# Nanobody variants against a gammaproteobacterial helix-turn-helix protein

The target was a helix-turn-helix domain protein from Gammaproteobacteria, a predicted DNA-binding transcriptional regulator.

Target sequence: MNTIGKKIREIRKQRGLTQEQLAAACCLLGFDLSRSTLAKVESQNRQVTDYEIRYFAQALKVSEGDFFINSEQK

Starting nanobody, numbered sequentially rather than by an antibody scheme: EVQLVESGGGLVQPGGSLTLSCAASGFTFDIAGDAWYRQAPGKKRELVAAILFLDILTYMDSVKGRFTISRDNAKNSVYLQMNSLRAEDTAVYYCARVSASRPRDPSWGQGTLVTVSS

Structure prediction before any mutation:
């Protein structure tokens, strides 16, 4: 259902960011996001809208395509 | 604790330019970013521009293309270049340092007044 949440967590960890740091960066970009809401997104207990994906891409310095491509392999 | 000191405000004509400076000193954990806010008389303080820890930049819509935020980490300083100033840009401008753990409660400077008037 929310495969984007797993990719958000993966990229955040690659960047060395805590959930608090990513949530704060989103807030500064204009997306009012709490650490707890981010935890629900990453654990796939909350969907992510197209609007929200743009903020995550900006905060993590990736393209939006990096979240949608199911070809991102570990 | 961090101290923030703004400078560079003043009176400028419409279409003019100013550079605001913010010198930070002291100690801060868990920085998420640095920002400039402004507050016009009778209005709420609003975010103007921010620079995040990955050097991600954001601007309010009305200043995009006119204002540029930058940071000099060696000087522990943040700048706001303001071009093509308009009367609606008149406000007290505040520098802010935003912590990751308390992003809605940043450390504030005392503000510098920018007046855009003919």
């Amino acid at each position: 259902m929310n495969t984007i949440g797993k990719k958000i967590r993966e990229i955040r960890k690659q960047r060395g960011l805590t959930q608090e740091q990513l949530a704060a960066a989103c807030c500064l970009l204009g997306f009012d996001l709490s650490r707890s809401t981010l935890a629900k997104v990453e654990s796939q207990n909350r969907q992510v809208t197209d609007y929200e994906i743009r903020y995550f891409a900006q905060a993590l310095k990736v393209s939006e395509g990096d979240f949608f491509i199911n070809s991102e392999q570990k | 604790e961090v101290q923030l000191v703004e400078s560079g405000g003043g009176l400028v004509q419409p279409g003019g330019s100013l550079t605001l400076s913010c010198a930070a000193s002291g100690f801060t954990f868990d920085i998420a970013g640095d920002a400039w806010y402004r507050q016009a008389p009778g209005k709420k303080r609003e975010l103007v521009a921010a620079i995040l820890f990955l050097d991600i930049l954001t601007y309010m819509d009305s200043v995009k293309g006119r204002f540029t935020i930058s940071r000099d980490n060696a000087k522990n300083s943040v700048y706001l270049q303001m071009n093509s100033l308009r009367a609606e840009d008149t406000a007290v401008y505040y520098c802010a340092r935003v912590s990751a753990s308390r992003p809605r409660d940043p450390s504030w400077g005392q503000g510098t007044l920018v007046t855009v008037s003919s």

All structures and effects on binding are a prediction model's estimates, presumably reasonable but never measured.

1. Ile56→Asn, in the binder's CDR2, was predicted to bind far better than the starting design and became the incumbent. The starting nanobody could not be placed reliably on the target. In the variant, Asn56 hydrogen-bonded to the backbone of target Gln58 and Ala59 and rested against target Lys61. An amide can satisfy backbone groups exposed near the end of a helix, which isoleucine cannot, and this probably helped fix the pose.

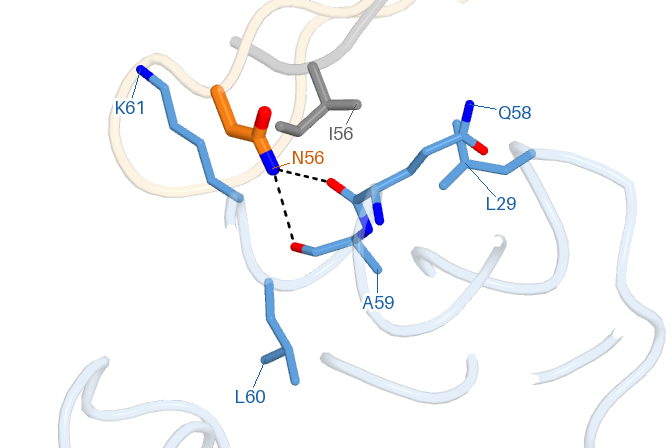
Ile56→Asn beside target Gln58, Ala59 and Lys61, with the old side chain gray, the new one orange and target residues blue. Only one of the repeated predictions is pictured each time, with dashes for its possible hydrogen bonds; the discussion ignores those that don't recur across predictions.

2. Leu54→Arg in CDR2, with Pro103→Tyr and Arg104→Met in CDR3, came out behind the incumbent in the prediction. Leu54 had leaned on target Arg15, whereas Arg54 found no lasting partner, perhaps because like charges repel. Tyr103 kept proline's contacts with target Ala23 and Ala24, adding Ser34 and a hydrogen bond to the Arg35 backbone. Met104 only grazed the target and lacked arginine's salt bridge to target Asp32. Any of the three mutations could have contributed.

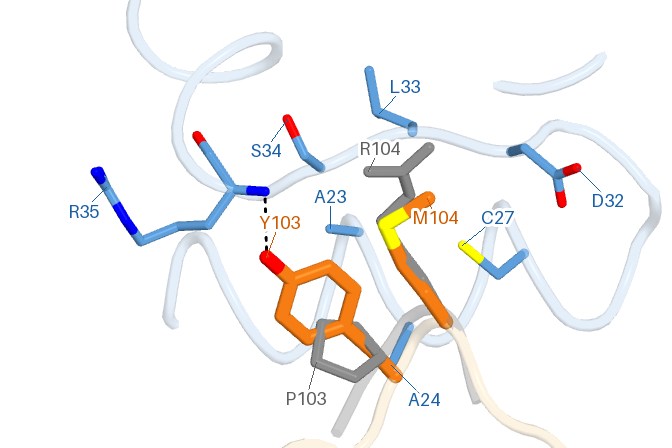
Pro103→Tyr and Arg104→Met with target Ala23, Ala24, Cys27 and Asp32 through Arg35.

3. The variant with Leu54→Tyr, Asn56→Pro and Ala100→Pro was inferior by the score. Tyr54 lost the contact with target Arg15. Pro56 still touched target Lys61 but, having no donor, could not replace asparagine's hydrogen bonds. These CDR2 losses apparently outweighed new contacts from Pro100 in CDR3 to target Glu20 and from binder Phe53 to target Ala25.

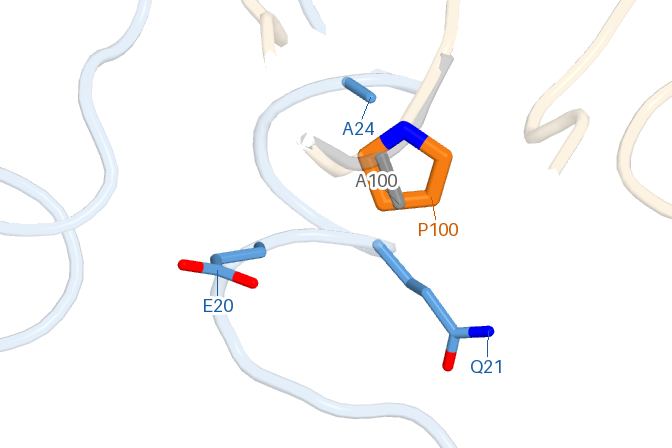
Ala100→Pro near target Glu20, Gln21 and Ala24.

4. On its own, Ala100→Arg was predicted to bind far worse. Both side chains lay against target Gln21, but the rest of CDR3 loosened: binder Val98, Pro103 and Arg104 lost target Ala24, Ala23 and Leu33, respectively. A long, charged residue seemingly could not fit against this helix without disturbing its neighbors.

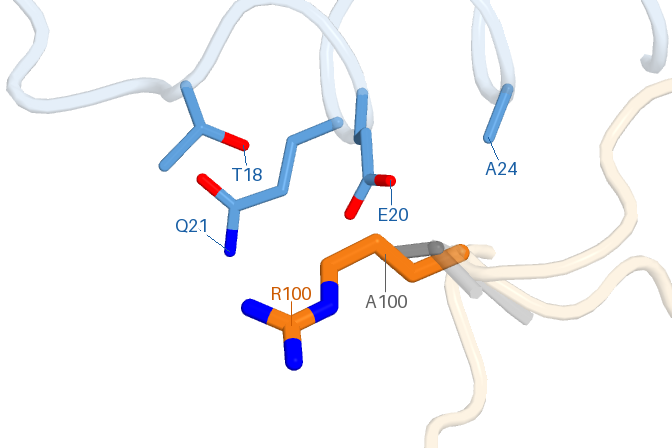
Ala100→Arg with target Thr18, Glu20, Gln21 and Ala24.

5. Phe29→Asp in CDR1, paired with the reversion Asn56→Ile, fell far behind in the prediction. Neither residue at binder position 29 engaged the target consistently. Ile56 sat against target Ala59 and Lys61 without the backbone hydrogen bonds. Given the first variant, their loss was the likelier cause, suggesting that nonpolar contact was a poor substitute here.

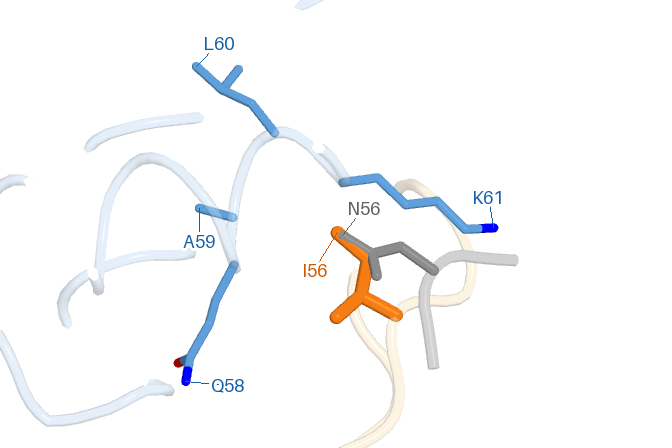
Asn56→Ile alongside target Gln58 through Lys61.

6. Ala35→Glu together with Asn56→Thr was far inferior by the score. The model no longer settled on a binding pose, so there were no new contacts to interpret. Ala35, in CDR1, had touched target Leu28, where a larger, charged group would probably be hard to bury. Threonine is polar but may have been too short to reach the backbone that Asn56 bonded. The two effects could not be separated.

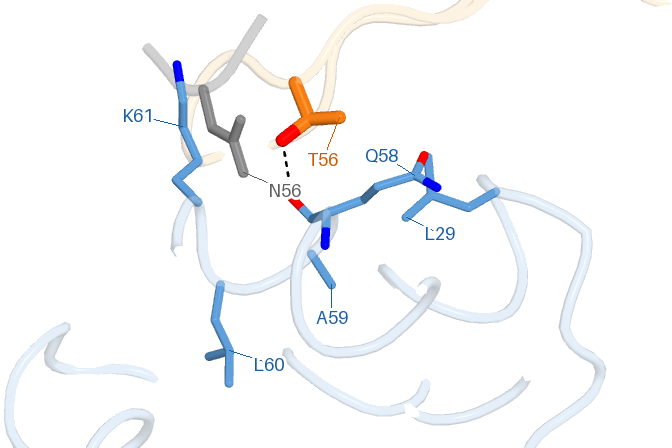
Asn56→Thr shown with target Leu29 and Gln58 through Lys61.

7. The single mutation Arg104→Tyr was predicted to bind worse. Arginine had lain along target Cys27, Leu33 and Ser34 while pairing with Asp32. Tyrosine kept target Leu33 and Ser34 and hydrogen-bonded to the backbone from Leu33 to Arg35. Elsewhere, binder Ala32 gained target Ala24 and binder Pro103 lost target Ala23. The new hydrogen bonds apparently did not repay the loss of the salt bridge and packing.

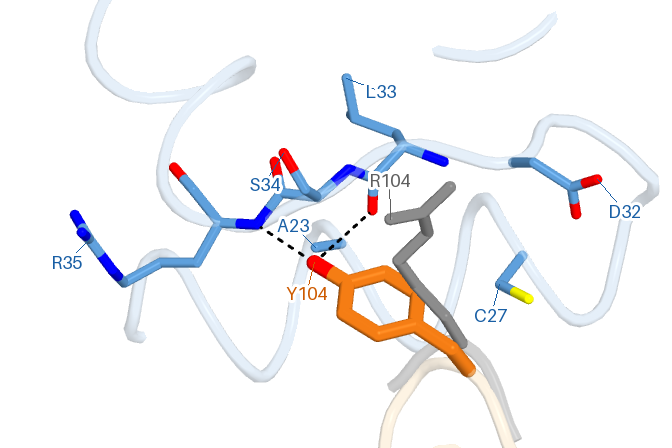
Arg104→Tyr beside target Cys27 and Asp32 through Arg35.

8. Ile31→Asp in CDR1 and Pro106→Ile in CDR3 came out ahead in the prediction, and both were carried forward. Neither old residue had held a stable contact. Asp31 now hydrogen-bonded to target Gln21, and Ile106 met the nonpolar side chains of target Cys27 and Leu28. Binder Phe53, Leu54 and Pro103 also picked up target Ala25, Leu17 and Glu20, respectively, although framework Leu47 lost target Leu29. Recruiting two idle positions plausibly helped, but their shares were unknown.

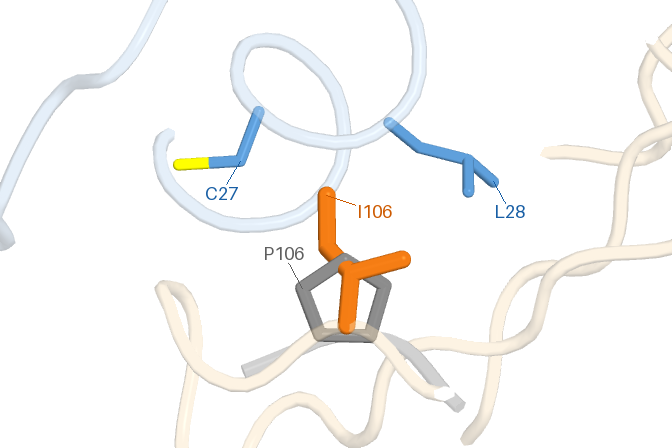
Pro106→Ile next to target Cys27 and Leu28.

9. Combining Asp30→Ser, Ala32→Ser and Thr58→Val gave a variant superior by the score, which became the incumbent. The two CDR1 positions had no regular partner before or after. In CDR2, Thr58 had only brushed target Leu29 and Gln58, while Val58 settled against both. Exchanging a hydroxyl for a methyl probably suited the leucine, though the serines may have helped indirectly. Binder Tyr37 also gained a hydrogen bond to the target Gly30 backbone, Leu47 recovered target Leu29, and Leu54 reached target Leu60.

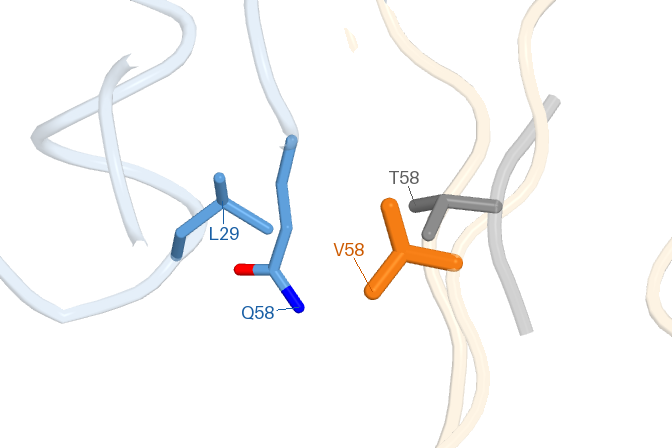
Thr58→Val with target Leu29 and Gln58.

10. With Gly33→Leu and Arg104→Ser, predicted binding was far worse. Leu33 in the binder's CDR1 reached target Ala25 and Leu28, where glycine had made little contact, but Ser104 kept none of arginine's interactions. Binder Tyr37 lost its bond to target Gly30, and binder Leu52 and Phe53 lost target Ala25 and Ala24, respectively. The leucine may have crowded its neighbors while the serine removed an anchor.

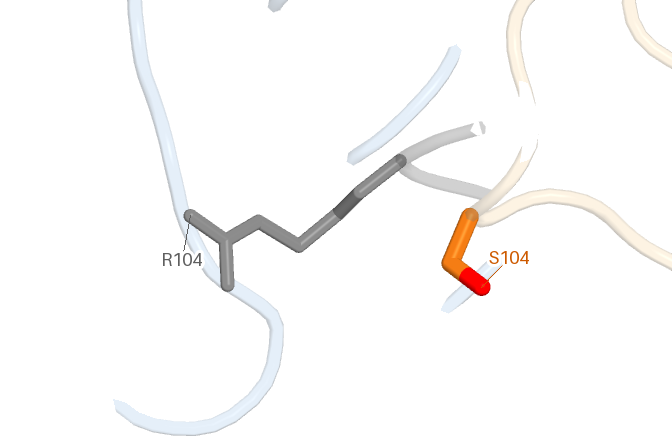
Arg104→Ser, with the old binder laid onto the new pose and no target residue near enough to draw.

11. Asp31→Ser plus Ile106→Arg was inferior to the incumbent by the score. Ser31 did not maintain the hydrogen bond to target Gln21. Arg106 still touched target Cys27 and added a bond to its backbone, but binder Arg104 lost that cysteine, perhaps displaced by a second positive charge. Binder Leu52 and Pro103 also slipped off target Ala25 and Ala23, respectively.

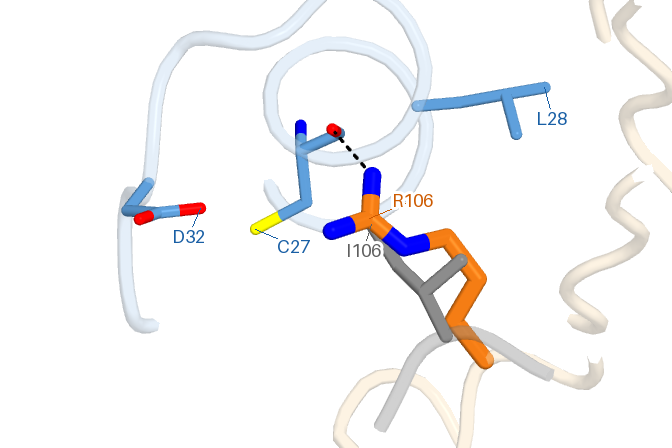
Ile106→Arg near target Cys27, Leu28 and Asp32.

12. The prediction put Ala100→Leu with Pro103→Phe behind the incumbent. Leu100 touched target Gln21 just as alanine had. Phe103 gave up proline's seat on target Glu20, Ala23 and Ala24, and binder Arg104 lost both target Cys27 and its salt bridge. Binder Leu52 again left target Ala25. The extra bulk probably kept CDR3 from lying close to the helix.

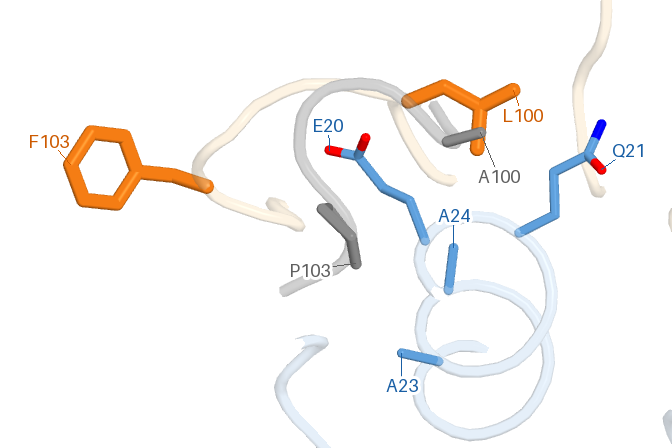
Ala100→Leu and Pro103→Phe with target Glu20, Gln21, Ala23 and Ala24.

13. Asp34→Phe, Leu52→Ser and Leu54→Phe together were predicted to bind far worse. Binder position 34 stayed at the fringe of target Leu28. Ser52 gave up leucine's contacts with target Ala25 and Leu29, while Phe54 kept target Leu17 but lost Arg15 and Leu60. Binder Phe53 and Arg104 also shed contacts, against gains at Ala50 and Asn56. Thinner hydrophobic packing by CDR2 was a reasonable explanation, though no mutation was isolated.

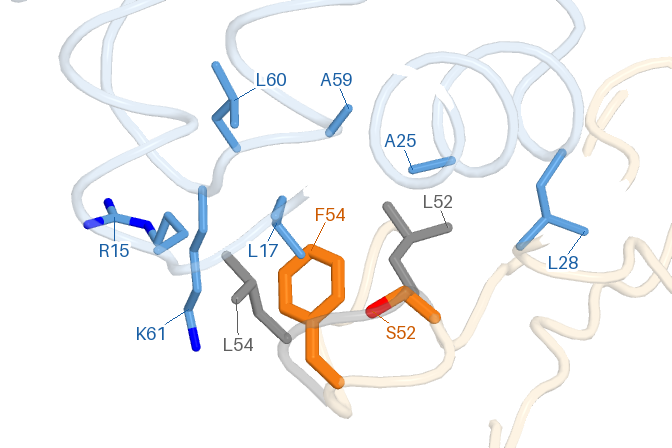
Leu54→Phe and Leu52→Ser among target Arg15, Leu17, Ala25, Leu28 and Leu60.

14. Phe53→Leu with the reversion Ile106→Pro came out behind in the prediction. The phenylalanine ring had covered target Gln21, Ala24 and Ala25, and the smaller leucine missed Ala24. Pro106 no longer engaged target Cys27, and binder Leu52 lost target Ala25. Both mutations reduced coverage of the same helix, so either might have been responsible.

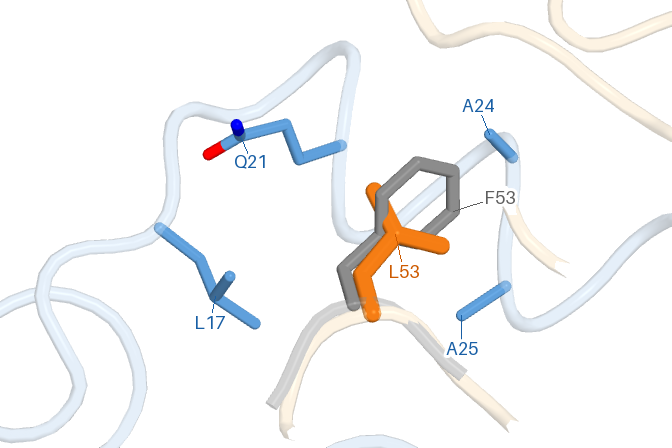
Phe53→Leu beside target Leu17, Gln21, Ala24 and Ala25.

15. Asp34→Asn was about level by the score, and the incumbent was retained. Both side chains merely skimmed target Leu28. The negative charge at this CDR1 position therefore seemed to matter little.

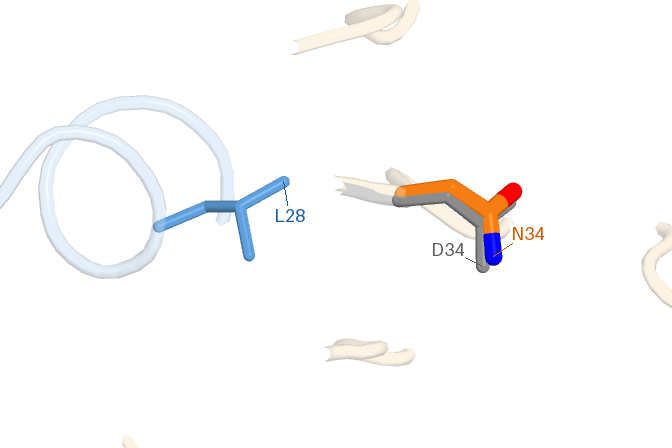
Asp34→Asn near target Leu28.

16. Tested alone, Pro103→Tyr was predicted to bind worse. Tyrosine preserved the contacts with target Glu20, Ala23 and Ala24, extended to Ser34 and Arg35, and hydrogen-bonded to the Arg35 backbone. However, neighboring binder Arg104 lost target Cys27 and Leu33. The ring may have gained its contacts at the arginine's expense, or the loop may have needed proline's rigidity.

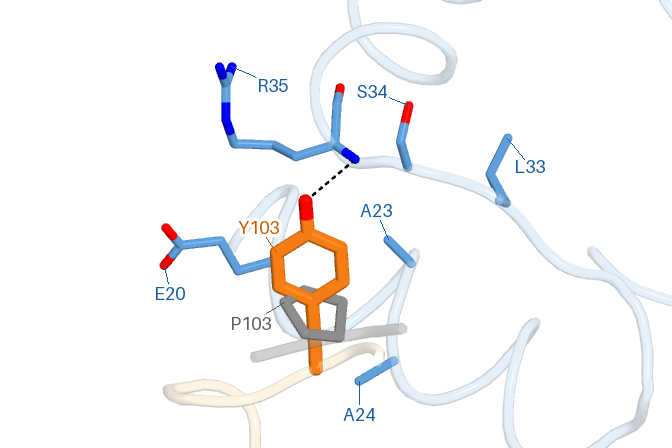
Pro103→Tyr with target Glu20, Ala23, Ala24, Ser34 and Arg35.

17. The CDR2 pair Phe53→Pro and Leu54→Asn proved inferior by the score. Of their predecessors' contacts, Pro53 kept only target Ala25 and Asn54 only target Leu17. Binder Leu52 gained target Ala59, but binder Asn56 and Val58 both let go of target Gln58. Removing nonpolar surface, and possibly reshaping the loop with proline, appeared to disturb residues further along it.

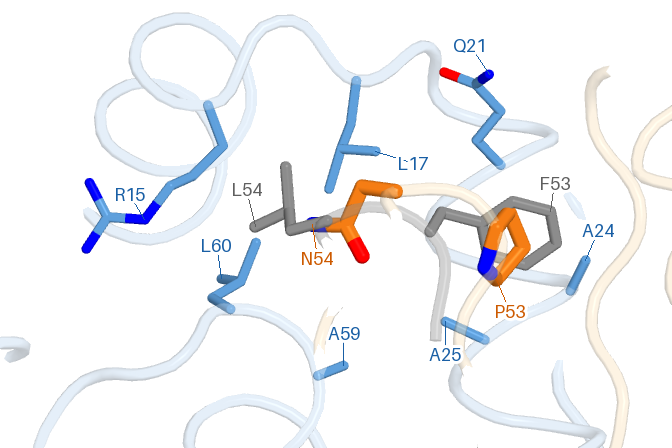
Phe53→Pro and Leu54→Asn among target Arg15, Leu17, Gln21, Ala25 and Leu60.

18. Phe29→Asp, Asp31→Ile and Phe53→Leu roughly tied with the incumbent in the prediction and were not adopted. Binder position 29 remained disengaged, Ile31 lost the hydrogen bond to target Gln21, and Leu53 traded target Ala24 and Ala25 for Leu17. Binder Leu54 lost target Leu60, while Asn56 regained the target Ala59 backbone and Ile106 regained target Leu28. Those gains may have offset the losses. The tie hinted that Asp31 and Phe53 were replaceable, and that position 106 mattered more in variants 8 and 14.

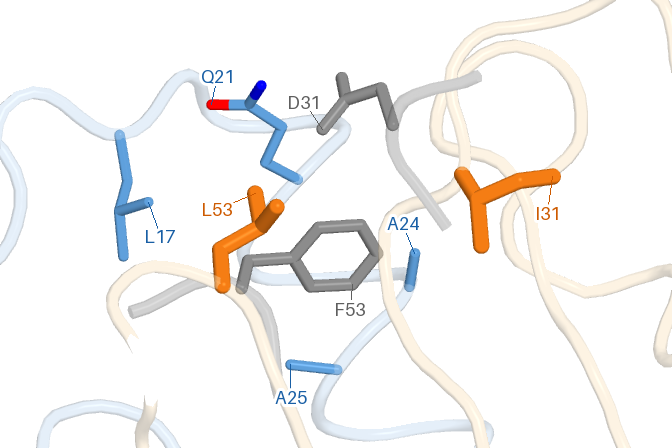
Phe53→Leu and Asp31→Ile with target Leu17, Gln21, Ala24 and Ala25.

The best design overall was variant 9, carrying Asp30→Ser, Ile31→Asp, Ala32→Ser, Ile56→Asn, Thr58→Val and Pro106→Ile. It was predicted to bind far better than the start, with a confidently modelled interface.

Final sequence: EVQLVESGGGLVQPGGSLTLSCAASGFTFSDSGDAWYRQAPGKKRELVAAILFLDNLVYMDSVKGRFTISRDNAKNSVYLQMNSLRAEDTAVYYCARVSASRPRDISWGQGTLVTVSS

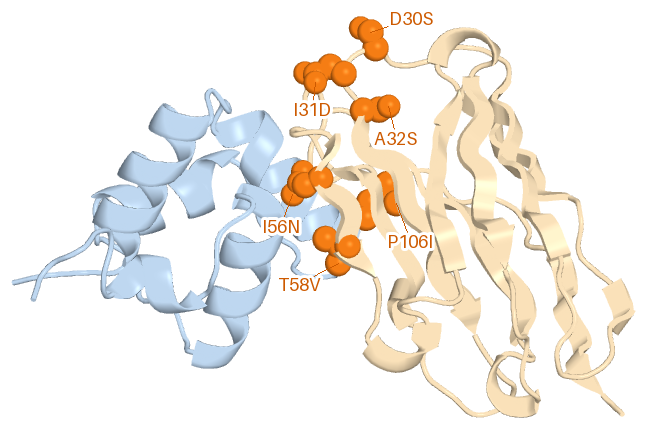
The whole final complex, with the target pale blue, the binder pale orange and side chains that differ from the start as orange spheres.

The predictions favored a binder that covered the target helix from Glu20 to Leu29 with mostly nonpolar side chains and held polar anchors on either side. The best-supported anchor was binder Asn56, whose amide suited the target backbone around Gln58. The other was binder Arg104, long enough to lie along target Cys27, Leu33 and Ser34 and charged to pair with Asp32. Every variant that replaced either came out behind.

Between and around the anchors, the favored design used hydrophobic residues at binder positions 52, 53, 54 and 58, with leucine at 54 fitting among target Arg15, Leu17 and Leu60. Binder Val98 and Ile106 added nonpolar contact from CDR3, and compact Ala35, Ala100 and Pro103 sat close to the helix. From the framework, Tyr37 bonded to the backbone of target Leu28 and Gly30, and Leu47 met target Leu29. The Asp31 hydrogen bond and the Asp34 charge on the binder appeared dispensable. Many of these preferences rested on combined mutations, and binder Tyr37, Leu47 and Val98 were never varied.

The predictions argued against arginine at binder position 100, aromatic rings at 103 and, less certainly, polar replacements for the CDR2 leucines or larger side chains at 33 and 35. Extra contacts or hydrogen bonds did not pay when they came at the cost of an existing anchor.